# Nanobody changes against a DUF1249 domain-containing protein

This site on a DUF1249 domain-containing protein from Pseudomonadota mixed two kinds of chemistry. Its helices carried many arginines, which attract carboxylates, alongside aromatic and other nonpolar side chains, which offer surface to bury. A binder had to accommodate both in one interface.

Target sequence: MSRLSVLPVTALPNRLGQLMDRYADNYWRLVRLFPLLDLVPGGYRSLASDGIELQLEVIERHSYTLELRLTYGLIDPASGRRDPSAMVRIYTDARLAEVTHCEVSQRWEDMLGLRSVARELVDARMRMNSFLGRWLEYLEERGHSRFTLRSAIALEAGSAGADSAA

Starting nanobody (VHH): EVQLLESGGGLVQPGGSLRLSCAASGRTSDIFGMAWFRQAPGKERELVSEIDDDGDTEYADSVKGRFTISRDNSKNTLYLQMNSLKPEDTAVYYCNANAFSPFGVRDYWGQGTLVTVSS

The two are predicted to dock like this:
Amino acid sequence: MSRLSVLPVTALPNRLGQLMDRYADNYWRLVRLFPLLDLVPGGYRSLASDGIELQLEVIERHSYTLELRLTYGLIDPASGRRDPSAMVRIYTDARLAEVTHCEVSQRWEDMLGLRSVARELVDARMRMNSFLGRWLEYLEERGHSRFTLRSAIALEAGSAGADSAA
Amino acid sequence: EVQLLESGGGLVQPGGSLRLSCAASGRTSDIFGMAWFRQAPGKERELVSEIDDDGDTEYADSVKGRFTISRDNSKNTLYLQMNSLKPEDTAVYYCNANAFSPFGVRDYWGQGTLVTVSS
Repeated sequence: MSRLSVLPVTALPNRLGQLMDRYADNYWRLVRLFPLLDLVPGGYRSLASDGIELQLEVIERHSYTLELRLTYGLIDPASGRRDPSAMVRIYTDARLAEVTHCEVSQRWEDMLGLRSVARELVDARMRMNSFLGRWLEYLEERGHSRFTLRSAIALEAGSAGADSAA
Repeated sequence: EVQLLESGGGLVQPGGSLRLSCAASGRTSDIFGMAWFRQAPGKERELVSEIDDDGDTEYADSVKGRFTISRDNSKNTLYLQMNSLKPEDTAVYYCNANAFSPFGVRDYWGQGTLVTVSS
């Protein structure tokens, strides 16, 4: 290995260990942010005071795993931007959260296209899970929490027909 | 909101070197990826190099071994060290950042800095 400058030793020989660290960090970010272990399958929405509505869907729940999707609720048709979305599998017994699929932006996907060899699979997983970590930190900074997360079905039922004699 | 300001472009002879800088300001904690692009006259803008949050770098084949991307998080500055410059490297070089915003994920671009490689 050429140590031309400041490559950390841990970045070169233990990429899989770094990936597992990302899975563990994302598990704790998620459970700190939302009460995921108590949620039933279904759709949820979170809107902080002046942020974008976050959509969270609990797709499946099993004894030791949870599958969910995170995405924003807004689409900007003028820019043509795709909202970020992440499919996340959570292993509750191991306390790990793994991004299994991620869409971020056209340019970000173009950057991934520069990579062409097998090392790129681990690097792509690292990027997806690092993105989720930064996204969760951003959501927390913007005020998302278990107190802003509401069931999409309960929100519609509470605001709709029972109250509208109008 | 992120603002990007490039500097360090200029005229250089073939085989010479330049170091481009891109100072980021505003909500720099929202940035999760940075890159250099370039656009030669009459050509499409092309990706030159990128650096992600983990510090991993990638390069276009045409610049591998000659260019080095780096980032100084304490100064919120992205660098591109360009060595062994060739006339085909002549272009306007743009700094790019991917960041979170109130409108989702956005790309932010600098105004560009001109690099001319000629004798």

All structures and outcomes here were computed, and none was measured. Numbering runs sequentially along each chain, without an antibody scheme. Each variant was built on and compared with the reference, the best design up to that point.

## Asp52Ser/Asp53Glu/Ser101Asp

In CDR2, Asp52 and Asp53 formed salt bridges with target Arg127 and Arg134, respectively, while the backbone of CDR3 Ser101 hydrogen-bonded to target Tyr138. The variant was far less likely to bind, by the model, and was dropped. It could not be placed reliably on the target, and no single change could be blamed.

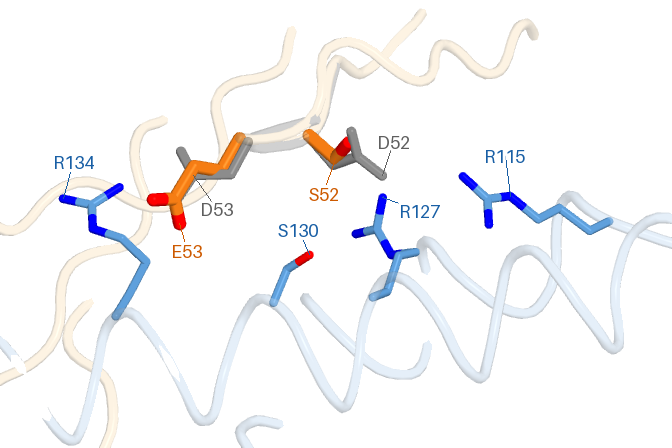
Asp52Ser and Asp53Glu near target Arg127 and Arg134, with old side chains gray, new ones orange and target residues blue. Only one of the repeated predictions is pictured each time, with dashes for its possible hydrogen bonds; the text follows the consensus of the predictions, so the two can differ.

## Gly33Ala/Asp52Met/Glu58Tyr

CDR1 Gly33 grazed target Arg107, and Asp52 paired with target Arg127. CDR2 Glu58 formed a salt bridge with target Arg115 but also lay near the like charge of target Asp123. Together the changes were expected to enhance affinity, and the variant became the reference.

Met52 packed against target Trp108, Ser130 and Phe131, Tyr58 rested on target Arg115, and Ala33 remained peripheral. Binder Ile31 lost its backbone hydrogen bond to target Arg134. Nonpolar burial and relief of repulsion may have outweighed two lost salt bridges, though no change was isolated.

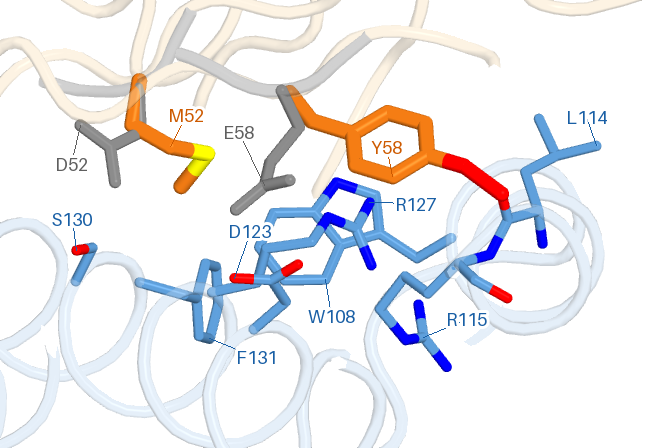
Asp52Met and Glu58Tyr with target Trp108, Arg115, Asp123, Arg127 and Phe131.

## Phe100Trp

CDR3 Phe100 sat among target Phe131, Arg134, Trp135 and Tyr138. Tryptophan was predicted to be severely damaging and was not kept. No dependable pose emerged, perhaps because the larger indole did not fit a pocket that suited a phenyl ring.

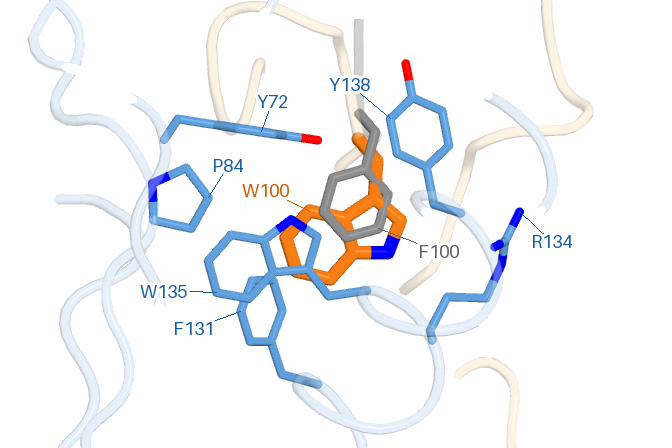
Phe100Trp with target Phe131, Arg134, Trp135 and Tyr138.

## Phe103Tyr

CDR3 Phe103 only brushed target Ile52 and Asp76. Tyrosine was predicted to be tolerated, without clear benefit, so the reference stood. Tyr103 barely reached target Ile52, suggesting little use for the added hydroxyl. Elsewhere, binder Tyr58 gained a hydrogen bond to the backbone of target Asp123.

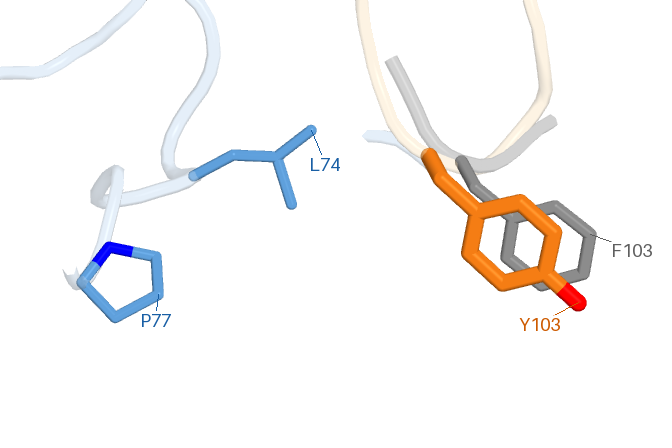
Phe103Tyr near target Leu74 and Pro77.

## Asp30Glu

CDR1 Asp30 lay against target Tyr138, close to the like charge of target Glu141. The variant was about level by the score and was not adopted. Glu30 kept both the charge and the Tyr138 contact, which probably made the change neutral, although binder Trp109 also gained contact with target Arg107.

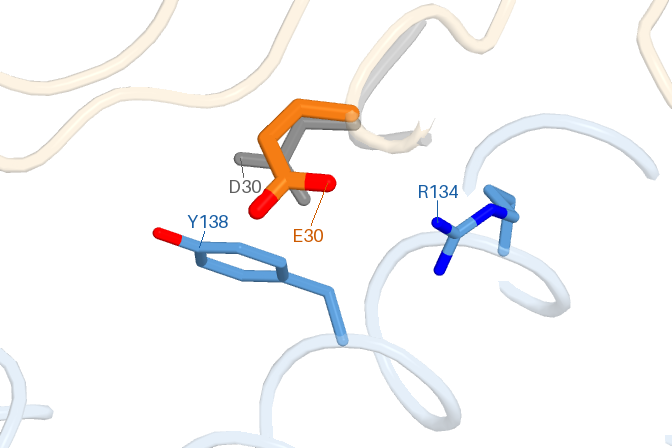
Asp30Glu with target Arg134 and Tyr138.

## Phe103Pro

The Phe103 ring, with its marginal contacts to target Ile52 and Asp76, was next exchanged for proline. This was predicted to stabilize the complex and was carried forward.

Pro103 packed against target Leu74, and the neighboring binder Pro102 gained contacts with target Ile52, Tyr72 and Tyr138. A compact, rigid pair of prolines may have seated the loop more closely than either aromatic ring allowed.

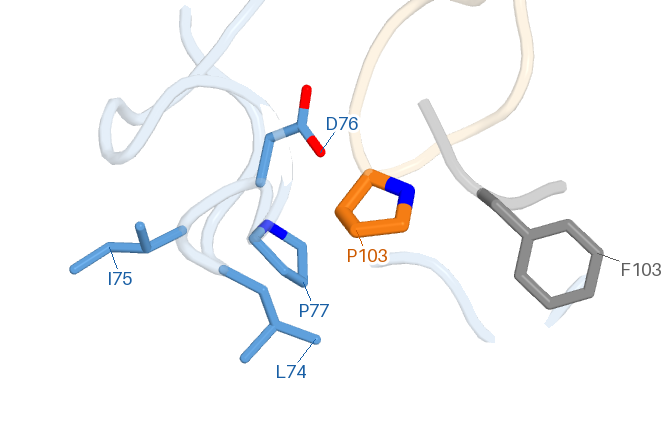
Phe103Pro beside target Leu74, Ile75, Asp76 and Pro77.

## Asp56Ser

CDR2 Asp56 formed a salt bridge with target Arg15 and packed against target Met126. Serine was expected to reduce affinity sharply and was discarded. Ser56 had no persistent partner, the binder shifted, and contacts were lost elsewhere, including that of binder Met52 with target Phe131. The aspartate probably helped hold CDR2 in position.

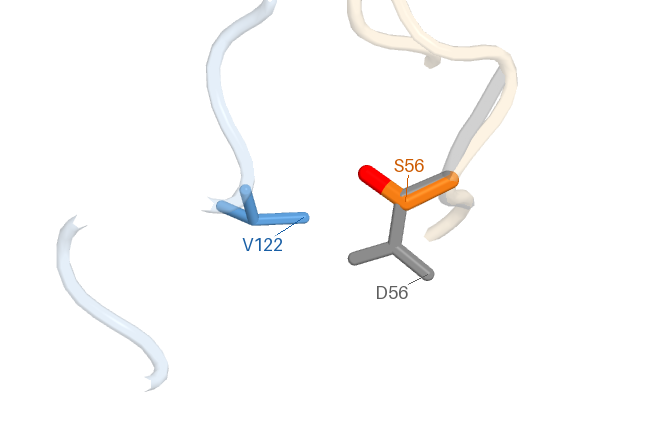
Asp56Ser with target Val122.

## Asp107Gln

The binder's CDR3 Asp107 packed against the target's Arg107 and formed a salt bridge with it. The glutamine variant was superior by the score and became the reference.

Gln107 kept the packing without the charge pair. Binder Pro103 gained contact with target Ile75, while binder Val105 lost contact with target Ser105. These contacts did not readily explain the gain, though a neutral amide may cost less to desolvate than a carboxylate.

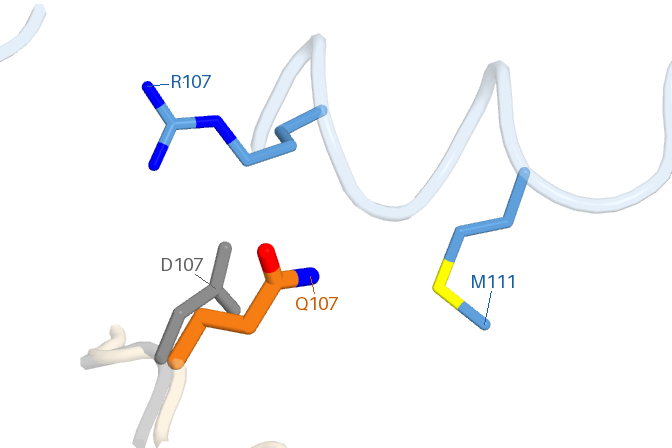
Binder Asp107Gln with target Arg107 and Met111.

## Asp56Thr

Asp56, still paired with target Arg15 and resting on target Met126, was changed to threonine. By the model, this variant was less likely to bind, and the aspartate stayed.

Thr56 retained the Met126 contact and hydrogen-bonded to target Arg22, while the backbone of binder Thr57 bonded to target Arg15. These interactions may explain why threonine cost less than serine, but neither residue appeared to make up for the salt bridge.

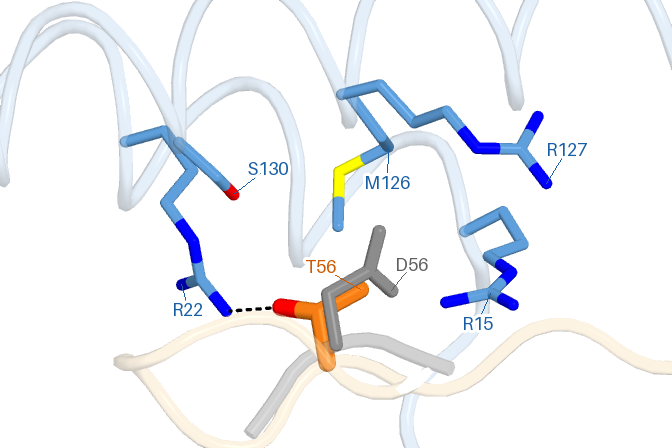
Asp56Thr with target Arg15, Arg22 and Met126.

## Asp54Thr/Phe100Trp/Pro103Gly

CDR2 Asp54 formed a salt bridge with target Arg22 and a hydrogen bond with target Ser130. Phe100 filled its aromatic pocket, and Pro103 lay along target Leu74, Ile75 and Asp76. The combination was far inferior by the score and was rejected. No credible pose was found. Phe100Trp alone had already had that effect, so little could be learned about the other two changes.

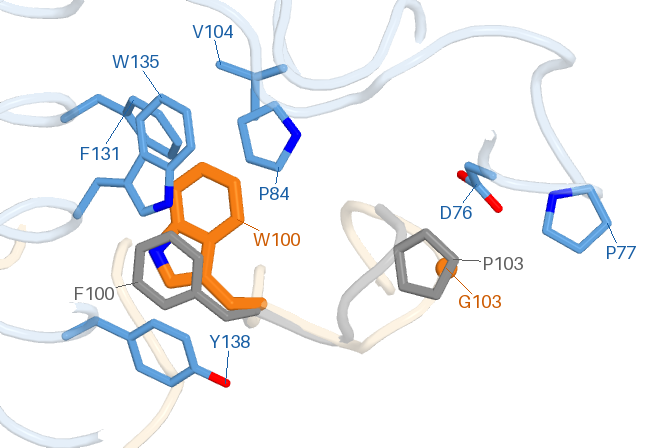
Phe100Trp and Pro103Gly with target Asp76, Phe131, Trp135 and Tyr138.

## Phe32Glu/Glu50Met/Pro102Met

CDR1 Phe32 packed against target Val104, Trp108, Phe131 and Arg134. CDR2 Glu50 hydrogen-bonded to target Trp108, paired with Arg127 and touched Leu112, while CDR3 Pro102 contacted target Ile52, Tyr72 and Tyr138. These changes were predicted to destabilize the complex greatly and were not retained.

In a shifted pose, Glu32 paired with target Arg127, Met50 met target Trp108 and Leu121, and Met102 met target Phe131, Trp135 and Tyr138. Putting a charge in place of a well-packed ring was a plausible cause, but the three effects could not be separated.

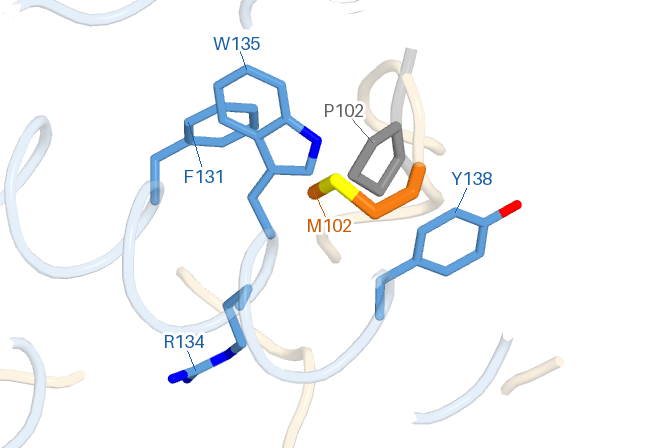
Pro102Met with target Phe131, Arg134, Trp135 and Tyr138.

## Phe32Leu

Here only Phe32 was changed, at its site among target Val104, Trp108, Phe131 and Arg134. A large drop in affinity was expected, and the reference was unchanged. Of those partners, Leu32 kept only Arg134. The binder moved, and its Glu50 lost the hydrogen bond to target Trp108. Nonpolar character alone seemed insufficient without the broad, flat ring.

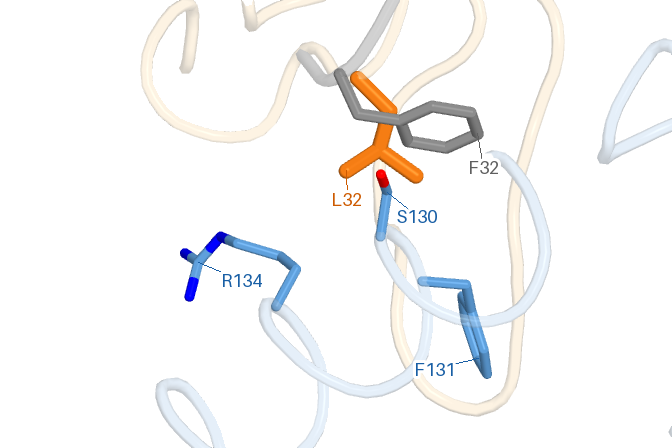
Phe32Leu with target Ser130, Phe131 and Arg134.

## Glu50Leu

Glu50 combined a hydrogen bond to target Trp108 with a salt bridge to Arg127 and packing against Leu112. Leucine was predicted to be damaging and was set aside. Leu50 kept only the Leu112 contact, probably leaving the target's indole NH and guanidinium group without a good partner.

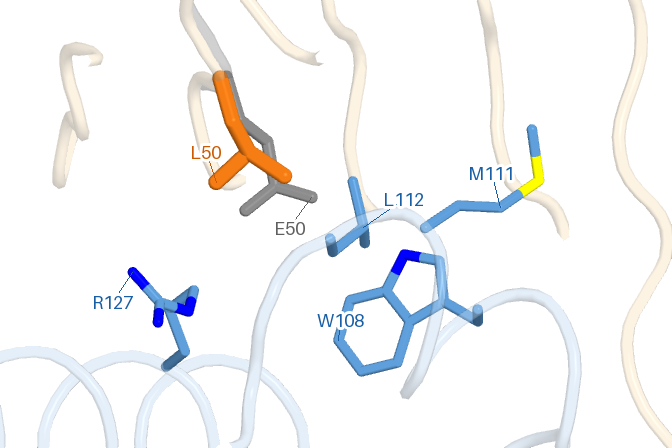
Glu50Leu with target Trp108, Leu112 and Arg127.

## Tyr58His

By this stage, Tyr58 rested on target Leu112 and Leu114. Histidine left the predicted affinity about the same, and tyrosine was retained. His58 contacted only Leu112, suggesting that a smaller ring sufficed and that the Leu114 contact contributed little.

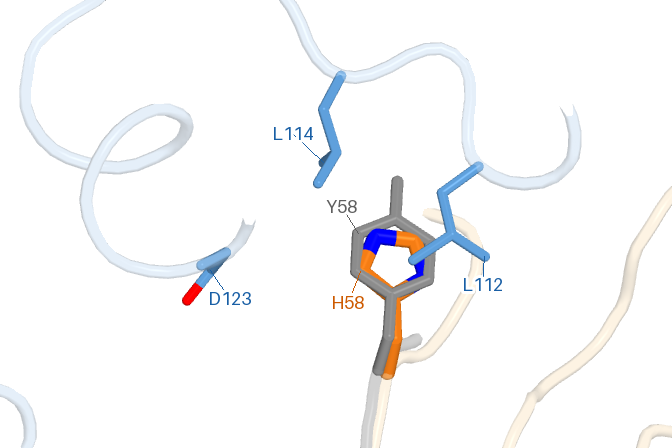
Tyr58His with target Leu112, Leu114 and Asp123.

## Ser29Gly

CDR1 Ser29 hydrogen-bonded to target Arg134 through its backbone. The glycine variant was about as likely to bind, by the model, and did not replace the reference. Gly29 made the same bond, which apparently needed no side chain.

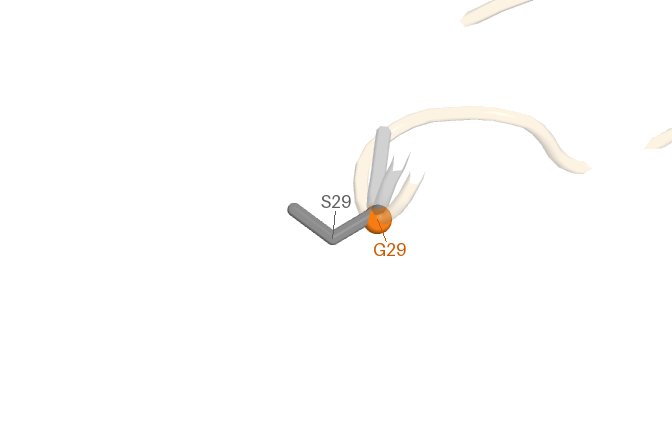
Ser29Gly, with no target residue close enough to be drawn.

## Gly104His

The binder's CDR3 Gly104 made a backbone-to-backbone hydrogen bond with target Asp83. Histidine was predicted to destabilize the complex severely and was not kept. His104 still hydrogen-bonded to Asp83, but the backbone pairing was lost and the pose shifted. Binder Phe32 left target Val104, and framework Phe37 and Leu47 left target Met111. The loop probably needed glycine's small size or backbone freedom.

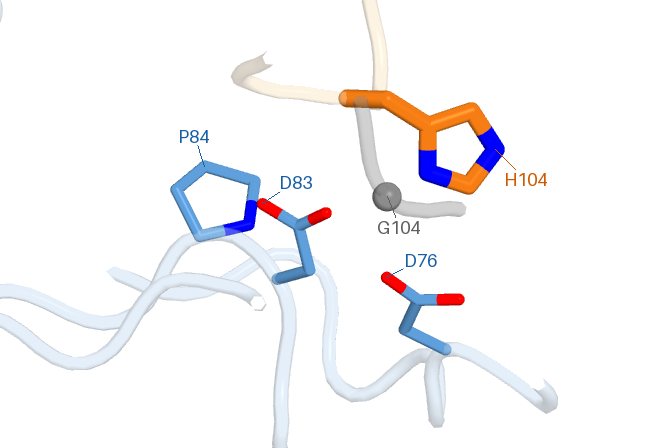
Gly104His with target Asp76, Asp83 and Pro84.

## The overall best design

The best design carried Gly33Ala/Asp52Met/Glu58Tyr/Phe103Pro/Asp107Gln. It was far superior to the start by the score, and its interface was predicted with confidence.

Final sequence: EVQLLESGGGLVQPGGSLRLSCAASGRTSDIFAMAWFRQAPGKERELVSEIMDDGDTYYADSVKGRFTISRDNSKNTLYLQMNSLKPEDTAVYYCNANAFSPPGVRQYWGQGTLVTVSS

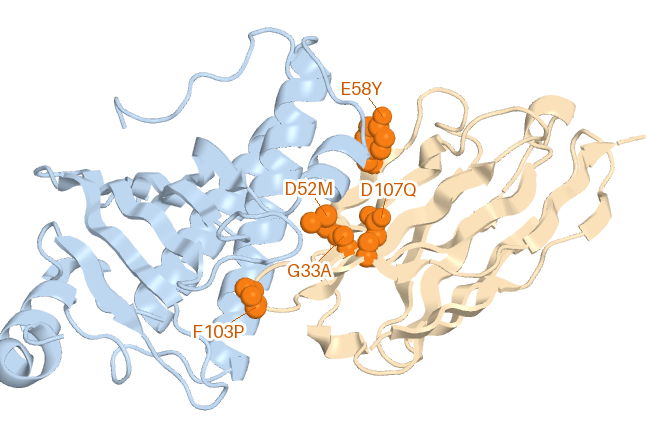
The final complex, with the target pale blue, the binder pale orange and side chains that differ from the start as orange spheres.

## What the target wants from a binder

The predictions favored phenylalanine at binder positions 32 and 100, flanking target Phe131 and Arg134. Met52 joined this nonpolar core, although it was only tested with other changes. In CDR3, Pro102 and Pro103 fitted the target surface around Tyr72 and Leu74, and Gly104 allowed backbone pairing with target Asp83.

Acidic side chains were favored selectively. Binder Glu50, facing target Trp108 and Arg127, and binder Asp56, facing target Arg15, outperformed their neutral replacements. Binder Asp53 and Asp54 also formed salt bridges but were never tested alone. At binder position 107, neutral glutamine was preferred, while positions 29, 30 and 58 accepted modest changes.

The predictions argued against enlarging Phe100, removing the ring of Phe32, neutralizing Glu50 or Asp56, and adding bulk at Gly104. They also gave no support to pairing every target arginine with an acid.